# Shaping a nanobody against a fungal glycine cleavage H protein

The target is the glycine cleavage system H protein from a fungus of the class Agaricomycetes. The binder is a nanobody of 122 residues.

Target sequence: MAARLIPRVFSAGLAPRASFQFAHATARSQFLSMRAIATKKYTPEHEWVLYDDATKIGTISITDYAQKALGDVVFVELPAIGTELAQGDNIGAVESVKAASDIYAPISGKIIEVNKGLDDKPGLLNADPEGEGWLCKIEASKPEEIDSLLDEAAYKQLCEEGHQE

Starting nanobody: QVQLQESGGGLVQAGGSLRLSCAVSGSISIINRMDWYRQAPGKQRELVASLFYNGVTDYADSVKGRFTITRDNAKNTVYLQMNSLKPEDTAVYYCHARAILPGEIFRSQDYWGQGTQVTVSS

Computed backbone of the complex, before any changes:
Amino acid sequence: MAARLIPRVFSAGLAPRASFQFAHATARSQFLSMRAIATKKYTPEHEWVLYDDATKIGTISITDYAQKALGDVVFVELPAIGTELAQGDNIGAVESVKAASDIYAPISGKIIEVNKGLDDKPGLLNADPEGEGWLCKIEASKPEEIDSLLDEAAYKQLCEEGHQE
Amino acid sequence: QVQLQESGGGLVQAGGSLRLSCAVSGSISIINRMDWYRQAPGKQRELVASLFYNGVTDYADSVKGRFTITRDNAKNTVYLQMNSLKPEDTAVYYCHARAILPGEIFRSQDYWGQGTQVTVSS
């Protein structure tokens, strides 16, 4: 595995052959090998996506940089579950007391989940934009599009260069 | 005002090559992606090649291996090198950019050139 992986996933018992047998001693190692690989990527429009390569599901929201620039969030327009989108399509909006931001799909796919907690607590985007402030989950239809997105280092550089200009 | 100006189109015999250029002018903070589209008579406009901010490229299957998209940052210009041209490549070619203007953080805008005709004779 050449990618920079999050190594730490706990281990647990399931799956065949080896495991129970390990005891007969085999299934534990297969369970560990099923560990998901998650990749965090960014757009120049200040969205992040946390993409799980095993399930092809991406979790999407705005970055900490974006929520700081917006200020206090008062309303979030979430996409409808089942919506099919192309990369770059508008999926919703975030409104603050002083500004509004469109949200664009980082990757193509189908919306499978939305964070309804934002209807009651839009300020989660300010408090925890890259955690509990997630907006929606998308099932990727073109997983290779992840390669077109910025990694963290490139995104930080983009933010620093935009600030200087 | 952001403007995209294509050039380099023309008439070429099958098997020949052309290089299209797209000069970007105006005040822009970030170009998220640059694309080439084409539209043949009676057909819908189709994406041909993409160049993303991070340098990744992508191509339609019909042109893969024959066309190459590149960028010259010093000239603020994007190119489409088209090799091994076929009569089926005959179309108006459009440059497209998705960009964020200075002073904006949250909104991308789409910009289109006027198009340049490419005609490939058999």

The site on the target combines helix residues (Y65, A66, A69, L70, D147, S148, L158), strand residues (H46, A100 to D102, Y104) and loops that include P44, E45, Q87 and G88. It offers both nonpolar patches and acidic side chains. Both chains are numbered sequentially, with no antibody numbering scheme.

Nothing here is tested at the bench: all structures and all effects on binding come from a model. Each candidate is built from and compared with the reference, the best design up to that point.

## Candidate 1

What happens when the binder's CDR3 takes the change F106W?

Prediction: The candidate is far inferior by the score and is not kept. F106 rests against target A66, A69, L70 and S101, a largely nonpolar patch. With tryptophan, the model cannot place the nanobody reliably. The larger double ring may not fit, although no dependable structure shows this.

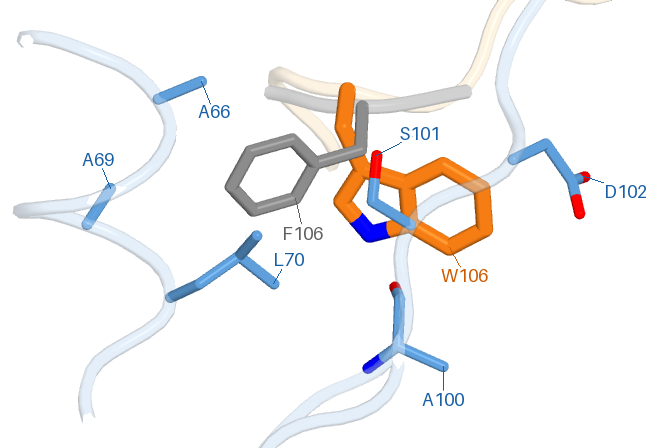
F106W is overlaid on the reference pose near target A66, A69, L70 and S101, with the old side chain gray, the new one orange and target residues blue. Only one of the repeated predictions is pictured each time, with dashes for its possible hydrogen bonds; some don't hold up in repeat predictions, and the text doesn't count them.

## Candidate 2

How does N32A in the binder's CDR1 fare?

Prediction: It is expected to enhance affinity and becomes the reference. N32 touches target P44 and hydrogen-bonds to E45, while alanine keeps only the P44 contact. In CDR3, R98 now packs against E45, and I105 gains a contact with target Y65 and a backbone hydrogen bond to H46. Binder I100 and S108 lose their E45 contacts. A small nonpolar group may suit the proline ring better than an amide does, and may let CDR3 resettle.

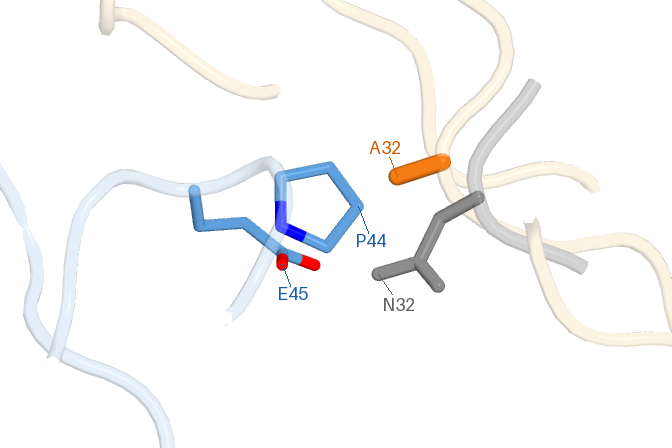
N32A is shown beside target P44 and E45.

## Candidate 3

What comes of combining V56T in the binder's CDR2 with R98L and F106L in CDR3?

Prediction: The trio is expected to reduce affinity greatly and is dropped. In the reference, V56 touches target S148, and F106 lies against H46, A69, L70 and S101. R98 forms a salt bridge with target E45 and a hydrogen bond to the G88 backbone, neither of which a leucine side chain can make. The candidate has no trustworthy pose, and the blame cannot be assigned to one change.

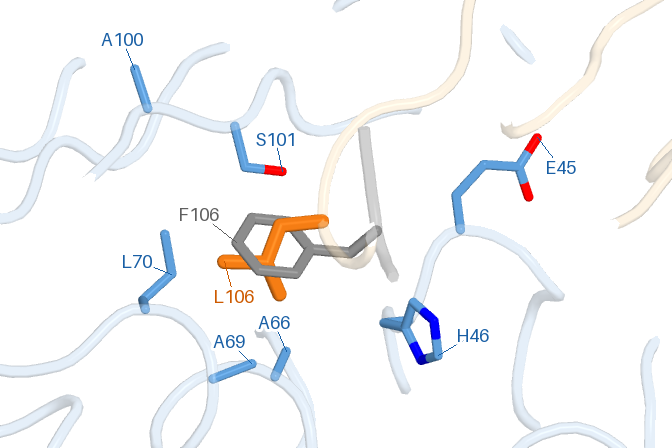
F106L is overlaid on the reference pose near target H46, A69, L70 and S101.

## Candidate 4

What is the effect of R107N in the binder's CDR3?

Prediction: By the score it is inferior, so the reference stands. R107, paired with target D102 in the starting design, has no stable partner in this reference, and asparagine only grazes A100 and S101. However, binder R98 loses its salt bridge to E45. The cost may be indirect, through a shift of the loop or less positive charge near an acidic surface.

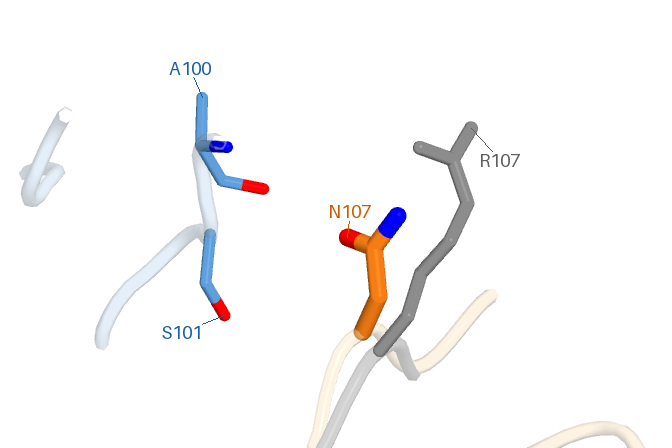
R107N is shown with target A100 and S101.

## Candidate 5

How does the binder respond to V56A in CDR2?

Prediction: The change is expected to reduce affinity and is set aside. Valine and alanine both touch target S148, though alanine offers less surface. Farther away, binder I105 loses its backbone hydrogen bond to H46. Valine's branches may help seat CDR2, but the contacts explain this result only weakly.

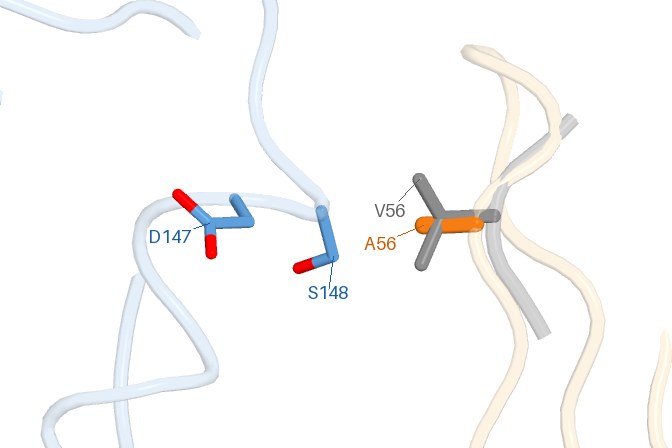
V56A is shown next to target D147 and S148.

## Candidate 6

What follows from F52K in the binder's CDR2?

Prediction: A large reduction in affinity is expected, and F52 stays. Its ring lies against target Q87 and S148, whereas lysine makes just a hydrogen bond to Q87. Nearby, binder N54 loses its hydrogen bonds to the backbone of D147 and L149. The ring probably braces CDR2 in a way that a flexible, charged chain cannot.

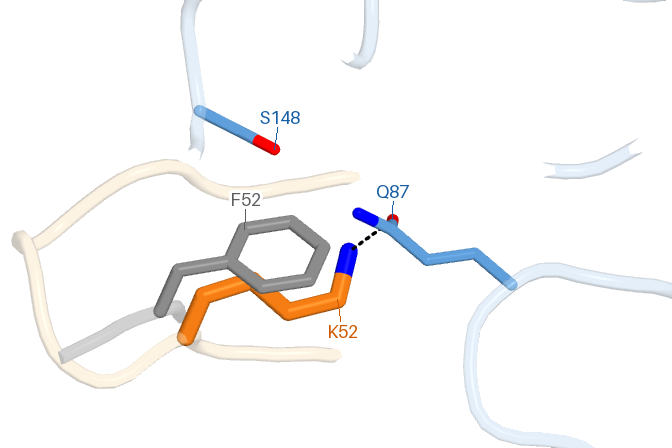
F52K is shown with target Q87 and S148.

## Candidate 7

Where do Y53I in the binder's CDR2, plus R98T and G103A in CDR3, leave the design?

Prediction: It is far inferior by the score, and none of the changes is kept. In the reference, Y53 covers target P44, L150 and L158, R98 engages E45 and G88, and G103 has no lasting contact. The model finds no reliable arrangement for the candidate. Losing the arginine is a plausible cause, as in candidate 3, but altered packing at 53 or a stiffer loop at 103 could also matter.

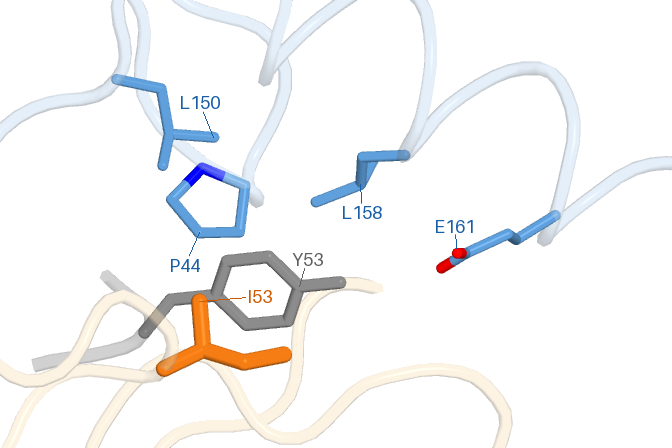
Y53I is overlaid on the reference pose near target P44, L150 and L158.

## Candidate 8

What does I105F do in the binder's CDR3?

Prediction: The candidate is about level by the score, and the reference is retained. I105 touches target Y65 and A69, and its backbone hydrogen-bonds to H46. Phenylalanine instead meets H163 near the target's C terminus. One set of contacts seems to substitute for the other, suggesting some tolerance at this position.

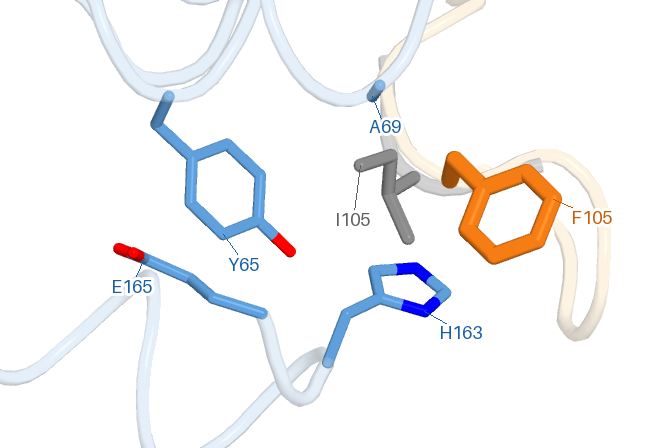
I105F is shown among target Y65, A69, H163 and E165.

## Candidate 9

How do F52L in the binder's CDR2 and F106L and S108K in CDR3 work together?

Prediction: They are expected to reduce affinity and are not carried forward. L52 keeps the contact with target Q87 but not S148. L106 still reaches the patch around A69 and L70. Where S108 only skims the target, K108 adds a salt bridge to E47 and hydrogen bonds to the E45 and D102 backbones. Meanwhile, binder Y53 leaves L158, and N54 loses its bond to D147 while gaining one to S148. The new polar contacts apparently fail to offset the losses, though no single change can be blamed.

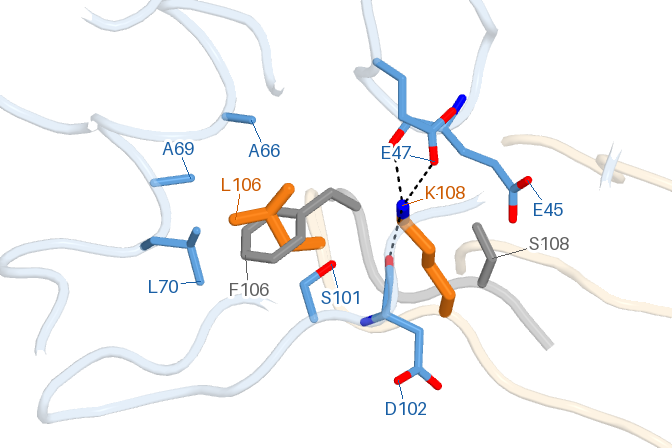
F106L and S108K are shown with target E45, E47, A66, A69, L70 and D102.

## Candidate 10

What is the result of S29R in the binder's CDR1?

Prediction: It is inferior by the score and is discarded. S29 hardly reaches target G162, while arginine packs against that residue and hydrogen-bonds to its backbone. These added contacts do not explain the decline.

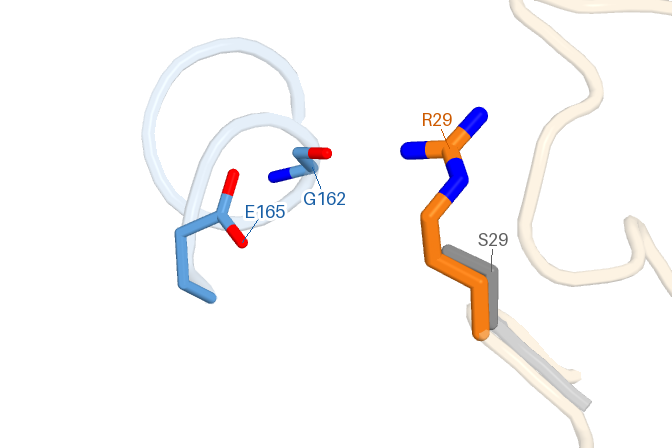
S29R is shown near target G162 and E165.

## Candidate 11

How does Y53L in the binder's CDR2 compare?

Prediction: This candidate is superior by the score and takes over as the reference. Tyrosine touches target P44, L150 and L158, and leucine keeps the first two. Binder I100 gains contacts with P44 and E45, and R98 shifts its packing from E45 to G88. Binder F52 lets go of Q87, and I105 loses its hydrogen bond to H46. A compact aliphatic side chain may fit this nonpolar patch better and let CDR3 settle against the P44 loop.

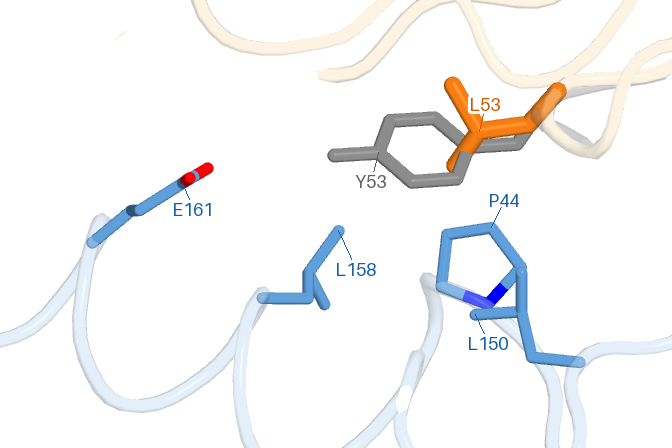
Y53L is shown with target P44, L150 and L158.

## Candidate 12

What happens with N54S in the binder's CDR2 alongside R107N and S108A in CDR3?

Prediction: The set is expected to reduce affinity sharply, leaving the reference in place. N54 hydrogen-bonds to the backbone of target D147, S148 and L149, but the shorter serine reaches only S148. In this reference, R107 forms a salt bridge with D102, and S108 hydrogen-bonds to target E45 and Y104. Their replacements only brush the surface. Three polar anchors weaken together, so their separate costs are unknown.

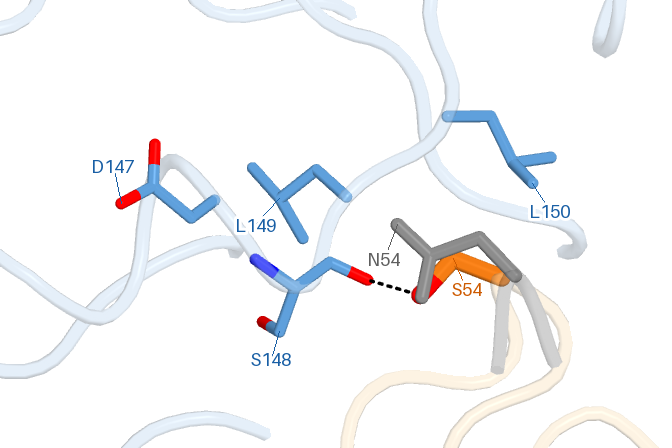
N54S is shown beside target D147, S148, L149 and L150.

## Candidate 13

What do S29K and A32V in the binder's CDR1, with I105L in CDR3, bring about?

Prediction: Together they are expected to enhance affinity, and all three enter the reference. K29 just grazes target G162, where serine had no steady contact. V32 keeps alanine's contact with P44 and adds E45. L105 packs against H46, which isoleucine only skims. Binder F106 loses a backbone hydrogen bond to D102. Closer packing along target P44 to H46 is a reasonable explanation, but the credit belongs to the set.

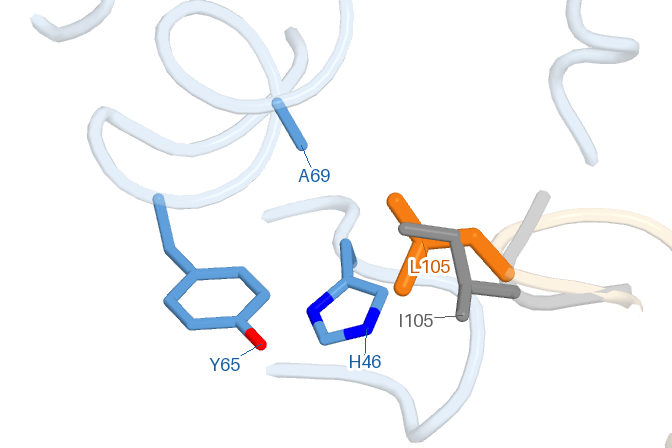
I105L is shown with target H46, Y65 and A69.

## Candidate 14

How does S108R in the binder's CDR3 turn out?

Prediction: By the score it is far inferior, and serine stays. S108 hydrogen-bonds to target E45 and, through its backbone, to Y104. Arginine instead packs on Y104 and bonds to the G88 backbone, while binder R98 loses both its G88 contacts and its salt bridge to E45. The new arginine appears to crowd out the existing one.

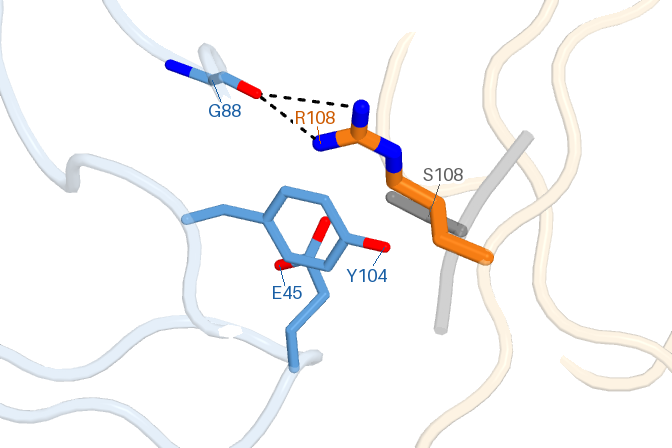
S108R is shown with target E45, G88 and Y104.

## Candidate 15

What results from I30R and V32N in the binder's CDR1 plus E104A in CDR3?

Prediction: Affinity is expected to fall steeply, and the changes are not adopted. R30 keeps isoleucine's contact with target L158 and adds a hydrogen bond to the P44 backbone. N32 packs much as valine does and adds a hydrogen bond to E45. Binder position 104 has no steady contact either way. However, binder R98 loses its salt bridge to E45, and L53 leaves L150. The new polar groups may disturb these neighbors, though their effects cannot be separated.

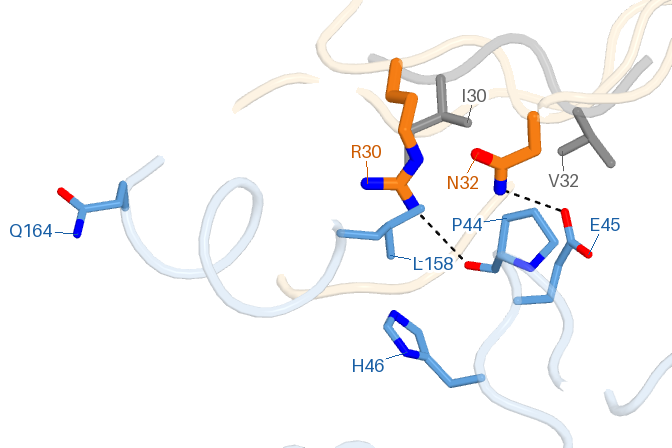
V32N and I30R are shown with target P44, E45, H46 and L158.

## What the target wants from a binder

The best design overall is candidate 13, which differs from the start by S29K, N32V, Y53L and I105L. It is far superior to the start by the score, and its interface is modelled with confidence.

Final nanobody: QVQLQESGGGLVQAGGSLRLSCAVSGSIKIIVRMDWYRQAPGKQRELVASLFLNGVTDYADSVKGRFTITRDNAKNTVYLQMNSLKPEDTAVYYCHARAILPGELFRSQDYWGQGTQVTVSS

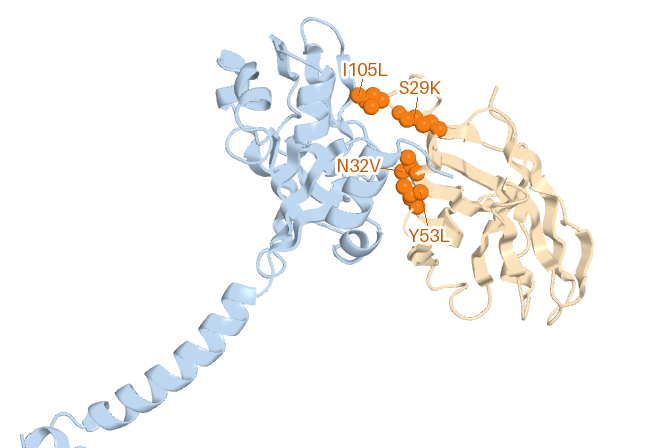
The final complex shows the target in pale blue and the binder in pale orange, with side chains that differ from the start as orange spheres.

The predictions favor modest nonpolar side chains against target P44 to H46 and L150: valine or alanine at binder position 32, leucine at 53, and I100 and L105 alongside. They favor keeping phenylalanine at 106, against target A66 and L70, and F52 and V56 against S148.

The favored polar anchors are binder N54 on the D147 to L149 backbone, R98 on E45 and G88, R107 near D102, and a small serine at 108 beside E45. Support for N54 and R98 is indirect, since they change only in combinations.

The predictions argue against tryptophan at binder position 106, lysine at 52, alanine at 56, asparagine at 107 and arginine at 29 or 108. Although the site is acidic, extra positive charge or another hydrogen bond does not reliably improve predicted affinity, particularly when it displaces R98 or loosens the packing of CDR2.